Nanobody substitutions against an Alloprevotella DUF1934 protein

The surface covered by this nanobody lay mostly on the β-strands of its target, a DUF1934 domain-containing protein from Alloprevotella, and extended onto a few loops. It mixed hydrophobic side chains with polar and charged ones. All structures and binding outcomes here came from computation, and none from measurement.

The target sequence was: MQTVTIHTRLITNVGGQTEKIQNTFKGTWGIRDNRHLLSYNEADNGGPTHVLFDMARAELRRMGQVRSRMTFVERERVNSRYITPHGALPMQIHTHRYQAAMSELGGRLEVSYALFLTGSHVSDNKLLIEWEVLN

The starting nanobody sequence was: QVQLVESGGGLVQPGGSLRLSCAASGFTFSRSKMNWYRQVPGQGLEWVTSIYAGGRTKYADSVKGRFTVSRDNPKSTVSLQMNSLKPEDTGVYYCMAYVASPDVDFHWGQGTQVTVSS

This is the structural model for those sequences.
Amino acid sequence: MQTVTIHTRLITNVGGQTEKIQNTFKGTWGIRDNRHLLSYNEADNGGPTHVLFDMARAELRRMGQVRSRMTFVERERVNSRYITPHGALPMQIHTHRYQAAMSELGGRLEVSYALFLTGSHVSDNKLLIEWEVLN
Amino acid sequence: QVQLVESGGGLVQPGGSLRLSCAASGFTFSRSKMNWYRQVPGQGLEWVTSIYAGGRTKYADSVKGRFTVSRDNPKSTVSLQMNSLKPEDTGVYYCMAYVASPDVDFHWGQGTQVTVSS
Repeated sequence: MQTVTIHTRLITNVGGQTEKIQNTFKGTWGIRDNRHLLSYNEADNGGPTHVLFDMARAELRRMGQVRSRMTFVERERVNSRYITPHGALPMQIHTHRYQAAMSELGGRLEVSYALFLTGSHVSDNKLLIEWEVLN
Repeated sequence: QVQLVESGGGLVQPGGSLRLSCAASGFTFSRSKMNWYRQVPGQGLEWVTSIYAGGRTKYADSVKGRFTVSRDNPKSTVSLQMNSLKPEDTGVYYCMAYVASPDVDFHWGQGTQVTVSS
């Protein structure tokens, strides 16, 4: 596994209002079970975030006080669960576009998707994850 | 840190009214989407209503015409006026804030009990 800088950028639209969120993390990039794995820690969650992906799909897993799994497969609707202190909620991801590109020095993922929680539309999103190898 | 504190729950007879309140802190309230969920006995969490930063509202079909959500940005509060209450409205009501994040970030209060019973 290699040490990387990971940049995330989310453009999210909630009820007609757009927000842009950017973050930078230090993490790792490697191969696990014949797929690529990005791993990093978010300050407030108490556990890692994992992005397991290939050229066709990605799975973003949050492993901490709040647990979630978002699965992105182009033009598919994928059901999952969002685990809260009050119980599990049905979550659904409608992926519109998915693209991954990488080299020896890093790469990027681009995903556009809609998020639903308990059948209710939450947001429309474009997520960009970029990573670059640190020596 | 983000905190959400619900209040105003209680026991009420069918046909009665209650007003729930949610006090928020630790995030930019005026730019957030605020939501009410409920845990009905024998069922999972259920979406009740949302109010967007701009004031637009949406309601579950089961509460339309009976419930009204509102927000007070200067006071960082969300309120839920519940009228014409029915026994099936019984449950724990949670305030929830969506804070936009690449890995999904929902913040929840501790809940307030609403009981509709004769």

Residues are numbered sequentially along each chain, without an antibody numbering scheme. At the start, the binder's CDR3 loop lay against target residues including Arg62, Tyr82 and Val122. CDR1 and CDR2 met target Val14, while the framework touched target His86, Leu89 and Thr118. Each candidate was made from the best design so far, called the baseline, and compared with it. Substitutions were carried forward only when a candidate became the baseline.

The first candidate changed CDR3 Ser101 to Tyr, and predicted recognition of the target was intact. Serine had only grazed target Leu10, and tyrosine found no stable partner. Nearby contacts were reshuffled, with binder Val104 gaining target Leu10 but losing Met70 and Tyr82. The added ring seemed to have nothing to rest on.

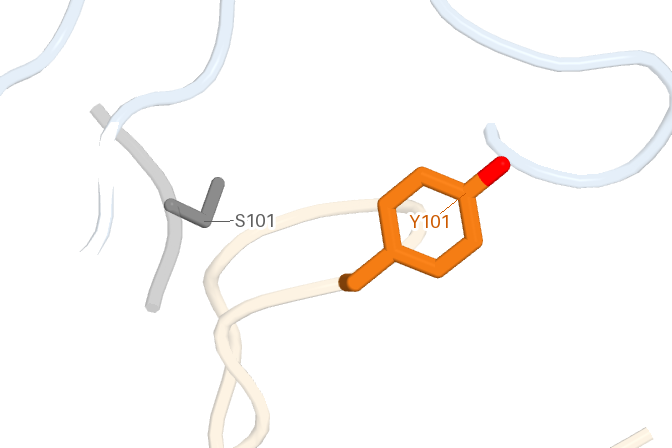
Ser101 to Tyr, with no target residue near enough to draw; close-ups show the old side chain in gray, the new in orange and target residues in blue. Each close-up shows one of several predicted models, with close polar atoms joined by dashes; the text counts only contacts that most of the models share.

What Phe106 to Met did, basically, was leave predicted binding as it was. This CDR3 phenylalanine had packed against target Tyr82, Leu117 and Val122, with a backbone hydrogen bond to Tyr82. Methionine kept all but the Val122 contact, although binder Tyr37 lost its hold on target Thr118. An aromatic ring was apparently dispensable here.

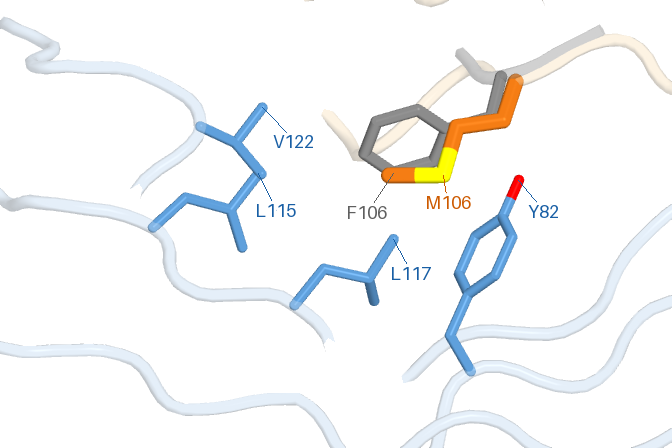
Phe106 to Met beside target Tyr82, Leu115, Leu117 and Val122.

Taken on its own, Phe106 to Val appeared binding-neutral in the model. The short side chain reached only target Tyr82, and the backbone bond to it survived. Elsewhere, binder Gln39 and Tyr52 gained hydrogen bonds to the target backbone at His86 and His121, respectively, which may have offset the lost packing.

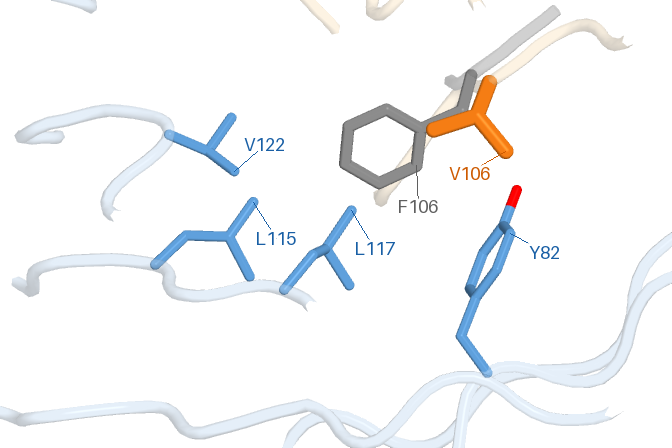
Phe106 to Val beside target Tyr82, Leu115, Leu117 and Val122.

Per the model, Asp105 to Glu in CDR3 probably did not alter affinity for the target. Aspartate had formed a salt bridge with target Arg62, whereas the longer glutamate hardly met it. Binder Tyr98 meanwhile gained a hydrogen bond to target Ser123. Either that compensated, or the salt bridge contributed little, as is common for exposed ion pairs.

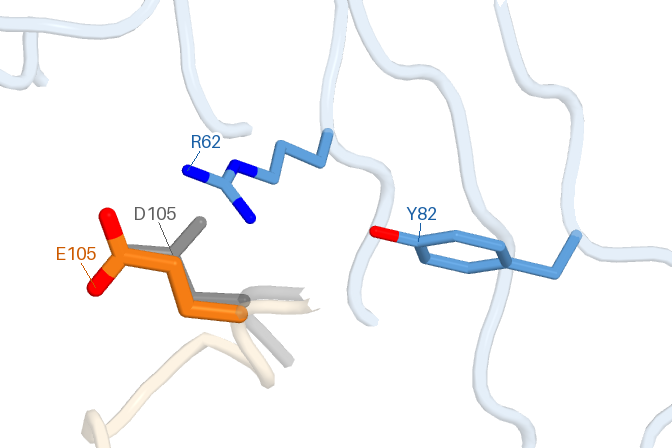
Asp105 to Glu near target Arg62 and Tyr82.

In the Tyr98 to Leu variant, modelled recognition of the target was preserved. Leucine at this CDR3 position lay against target Val14 and Val122, just as tyrosine had. Binder Tyr37 lost its hydrogen bond to target Thr118 and binder Pro102 left target Leu10, without evident cost. A medium-sized hydrophobic group seemed sufficient for the two valines.

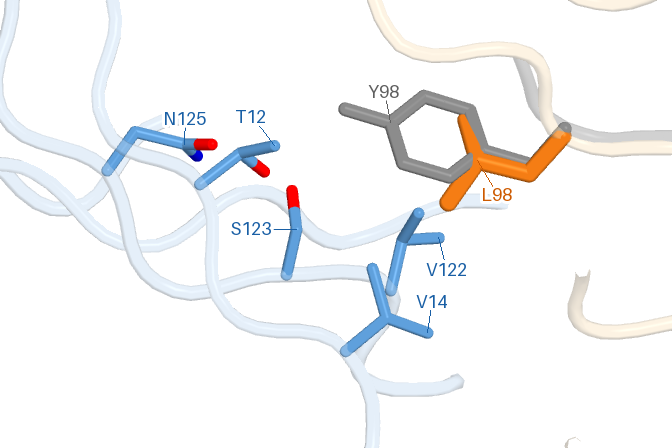
Tyr98 to Leu near target Val14, Val122 and Ser123.

The effect of Phe106 to Leu was to boost predicted binding, and this candidate became the baseline. Leucine packed against target Tyr82 and Leu117, giving up the Val122 contact and the backbone bond to Tyr82. Binder Tyr98 now reached target Leu115, and the Gln39 and Tyr52 hydrogen bonds appeared again. Those bonds had also accompanied valine, so they could not alone explain the gain. Leucine may have fitted the hydrophobic patch best, reaching farther than valine while being less bulky than phenylalanine and less flexible than methionine.

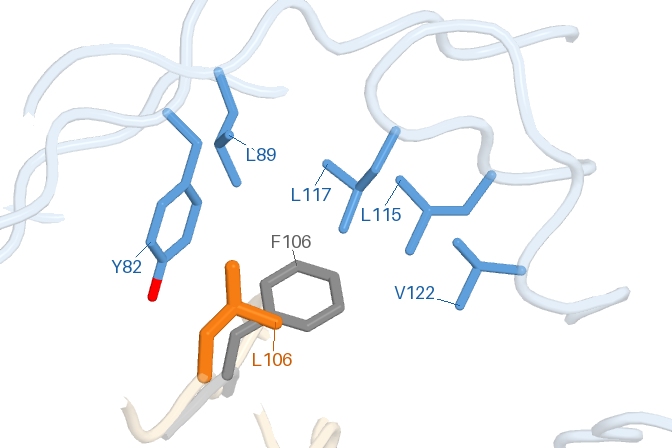
Phe106 to Leu among target Tyr82, Leu89, Leu115, Leu117 and Val122.

By itself, Arg31 to Lys in CDR1 appeared neutral for computed binding. In the new baseline, arginine had formed a salt bridge with target Glu19. Lysine retained the charge but only brushed target Gln17 and Glu19, suggesting that this ion pair carried little weight.

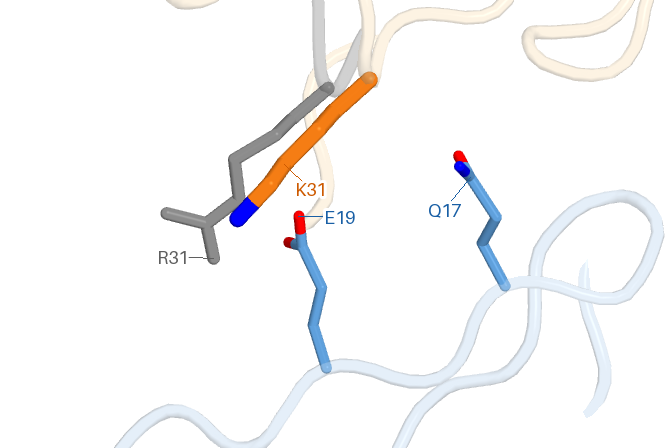
Arg31 to Lys near target Gln17 and Glu19.

According to the model, Asp103 to Thr in CDR3 probably raised affinity, and the substitution joined the baseline. Aspartate had rested against target Arg62 but also lay close to the negative charge of target Glu42. Threonine kept the Arg62 contact, hydrogen-bonded to it and added packing against target Leu60. Its uncharged side chain plausibly relieved the repulsion while offering both a hydroxyl and a methyl group to this mixed surface.

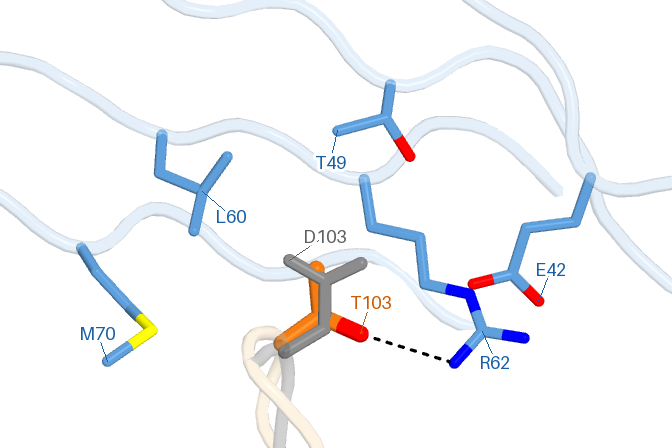
Asp103 to Thr near target Glu42, Leu60 and Arg62.

In the candidate combining Tyr52 to Phe, Ala53 to Val, Ala100 to Leu and Leu106 to Val, predicted recognition was far poorer. In CDR2, Phe52 kept target Gly15 but lost Val14, and Val53 pressed against target Gln17. In CDR3, Leu100 packed against target Thr12, Glu19 and Ile21, which alanine had scarcely reached, while Val106 lost target Leu117. The bond from binder Gln39 to target His86 also disappeared. Added bulk may have displaced the loops, and valine had already done less well than leucine at 106, but no one substitution could be blamed.

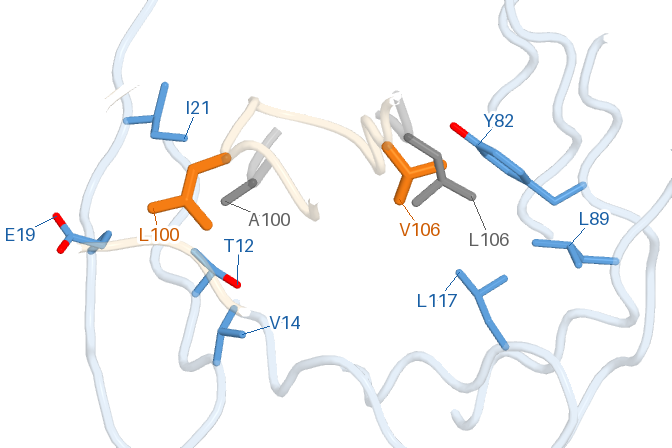
Leu106 to Val and Ala100 to Leu, with target Thr12, Glu19, Ile21, Tyr82 and Leu117.

All that Tyr52 to Phe did, when tried alone, was leave expected binding unchanged. The ring still lay against target Val14 and Gly15, although binder Arg31 lost its salt bridge with target Glu19. The hydroxyl thus seemed unnecessary, and its removal alone could not account for the preceding drop.

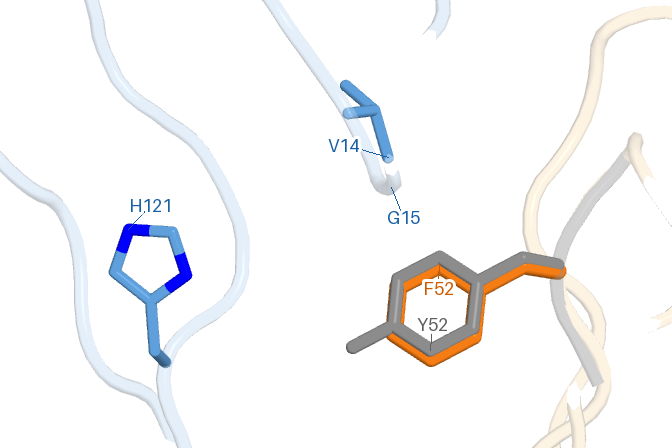
Tyr52 to Phe beside target Val14, Gly15 and His121.

Considered alone, Ala100 to Pro appeared binding-neutral in the prediction. Alanine had been just within reach of target Thr12, Glu19 and Ile21, and proline settled against Thr12. The loop evidently tolerated a more constrained backbone, but the added contact brought no clear benefit.

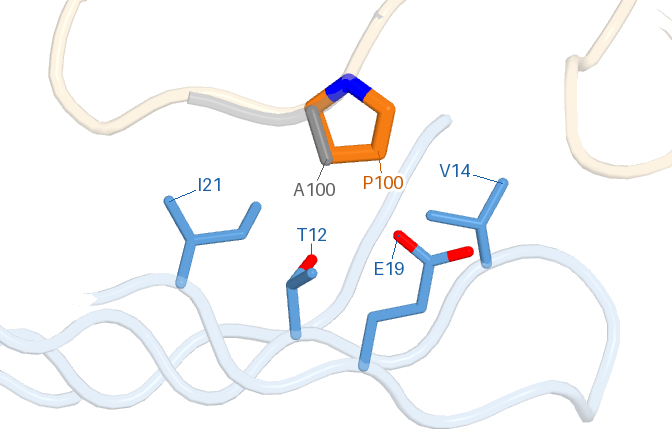
Ala100 to Pro near target Thr12, Glu19 and Ile21.

Per the model, Lys33 to Leu in CDR1 probably boosted affinity, and it was carried into the baseline. Both side chains packed against target Val14, so the contacts alone did not explain the gain. One reasonable inference was that leucine covered this nonpolar spot without the cost of drawing a charged group away from water.

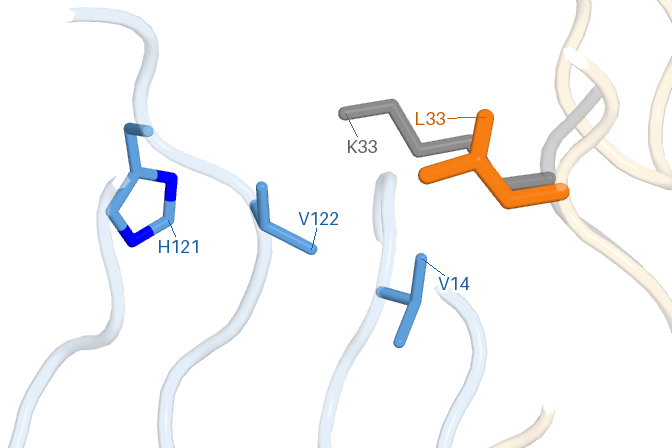
Lys33 to Leu beside target Val14, His121 and Val122.

In the Tyr52 to Lys variant, computed recognition of the target was much poorer. Tyrosine had covered target Val14 and Gly15, whereas lysine held no lasting contact, and binder Leu33 shifted from target Val14 to Val122. Since phenylalanine had been tolerated, the likely requirement was a flat, largely nonpolar ring, for which a flexible charged chain was a poor replacement.

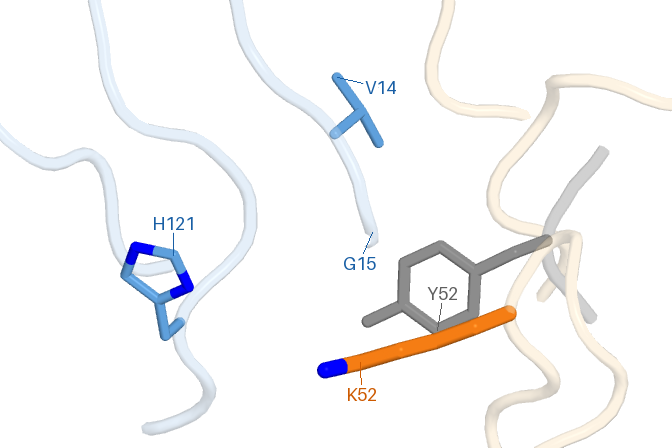
Tyr52 to Lys near target Val14, Gly15 and His121.

What Arg31 to Val did, in essence, was leave modelled binding where it stood. Arginine by now only skimmed target Glu19, and valine made similarly faint contact with target Gln17 and Glu19. Together with the lysine result, this suggested that the position needed neither length nor positive charge.

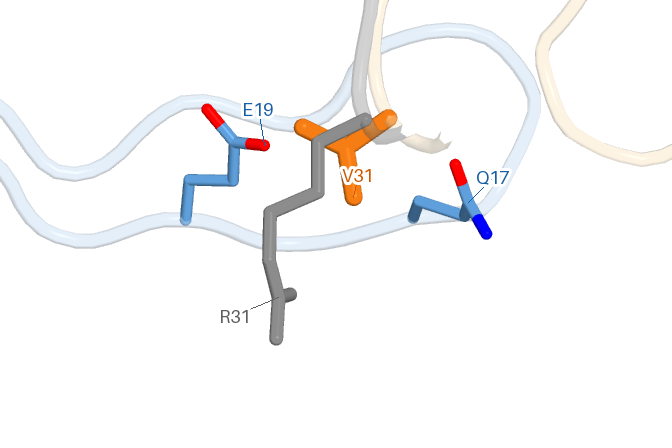
Arg31 to Val near target Gln17 and Glu19.

Taken together, Tyr52 to Phe, Ala53 to Gly, Lys58 to Arg and Val99 to Ile appeared to favor binding in the model, and all four entered the baseline. In CDR2, Arg58 hydrogen-bonded to the backbone of target His121, where lysine had only grazed Ser120 and His121. Phe52 kept the ring on target Val14 and Gly15, Gly53 stayed marginal to target Gln17, and position 99 in CDR3 remained without a stable partner. Binder Leu33 also gained target Val122. The arginine bond was a plausible contributor, but no candidate isolated it, and Phe52 alone had been neutral on an earlier baseline.

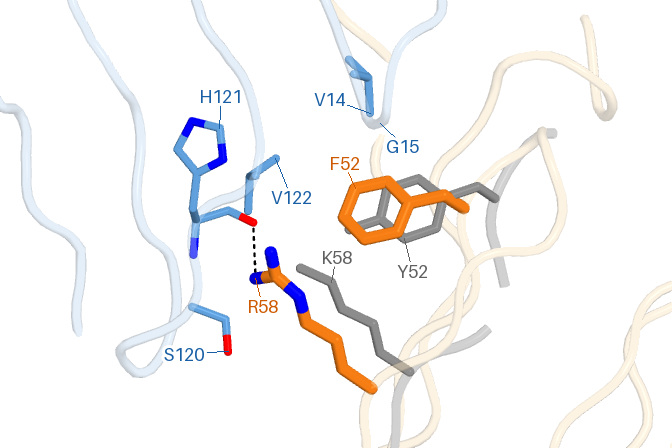
Tyr52 to Phe and Lys58 to Arg, with target Val14, Gly15, Ser120, His121 and Val122.

By the model's estimate, Pro102 to Arg in CDR3 probably did not change affinity. Proline had packed against target Leu10 and Leu127, whereas arginine lay against target Arg62, bringing like charges together. Binder Thr103 lost target Leu60 but gained a hydrogen bond to Arg62, and binder Tyr98 picked up target Val14. Such rearrangements may have balanced the losses, though the contacts gave no clear explanation.

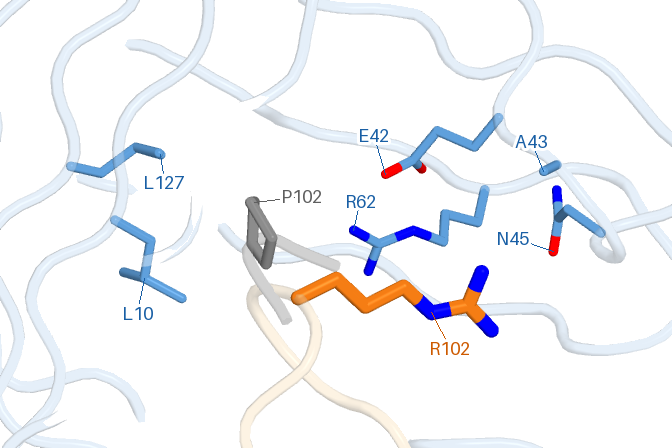
Pro102 to Arg near target Leu10, Glu42, Arg62 and Leu127.

In the Tyr98 to Trp variant, predicted recognition was poorer. Tyrosine had packed against target Leu115 and Val122 and hydrogen-bonded to Ser123. Tryptophan kept the packing and added target Leu117, but the hydrogen bond vanished and binder Val104 lost target Leu115. Because leucine, which also lacks a hydroxyl, had been tolerated earlier, crowding by the larger ring seemed a likelier cause than the missing bond alone.

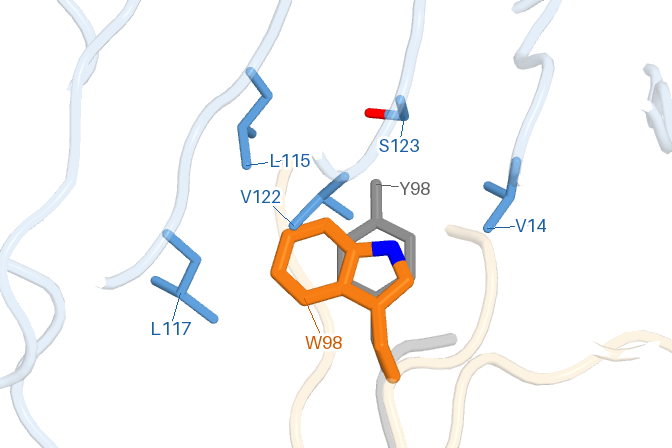
Tyr98 to Trp among target Leu115, Leu117, Val122 and Ser123.

What Ser30 to His in CDR1 did, basically, was leave predicted binding unaltered. Both residues made only glancing contact with target Gln17, so the position was probably too peripheral for a larger polar side chain to matter.

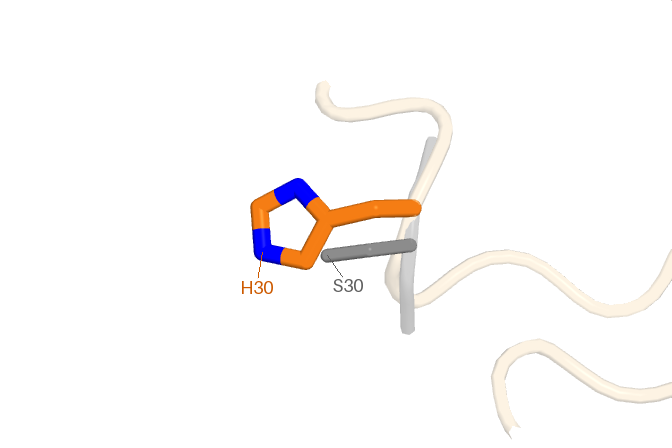
Ser30 to His, with no target residue near enough to draw.

The best design overall was the baseline carrying Leu33, Phe52, Gly53, Arg58, Ile99, Thr103 and Leu106. Its predicted binding was far better than that of the starting nanobody, and its interface was modelled with confidence.

Its sequence was: QVQLVESGGGLVQPGGSLRLSCAASGFTFSRSLMNWYRQVPGQGLEWVTSIFGGGRTRYADSVKGRFTVSRDNPKSTVSLQMNSLKPEDTGVYYCMAYIASPTVDLHWGQGTQVTVSS

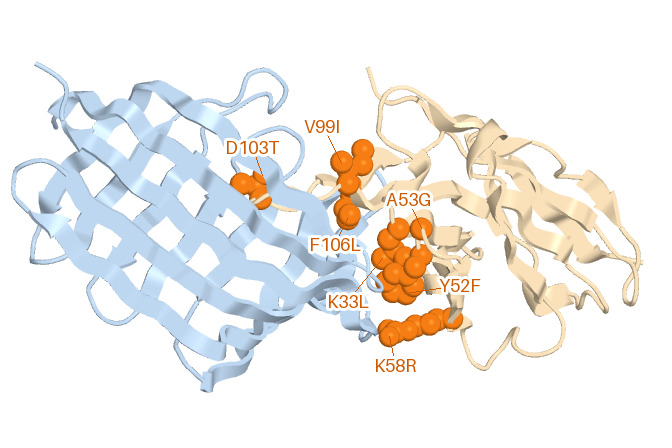
The final complex, with the target in pale blue, the binder in pale orange and side chains differing from the start as orange spheres.

Overall, the predictions favored well-fitted hydrophobic side chains at the core of the interface: leucine at binder position 106 against target Tyr82 and Leu117, leucine at 33 near target Val14 and Val122, and an aromatic ring at 52 over target Val14 and Gly15. Position 98 accepted tyrosine or leucine. Near target Glu42, Leu60 and Arg62, they favored uncharged threonine at 103, while Arg58 was supported only as part of a group. Binder Val104 and framework residues Tyr37, Gln39, Leu45, Trp47, Tyr94 and Trp108 supplied further contacts but were never varied.

The predictions argued against lysine at binder position 52, tryptophan at 98 and a negative charge at 103, and gave reason for caution about enlarging 53 and 100 while shrinking 106. The single substitutions tried at 30, 31, 100, 101, 102 and 105 made little difference. In the model, this target rewarded a close fit to its nonpolar patches and the removal of awkwardly placed charges more than added bulk or salt bridges.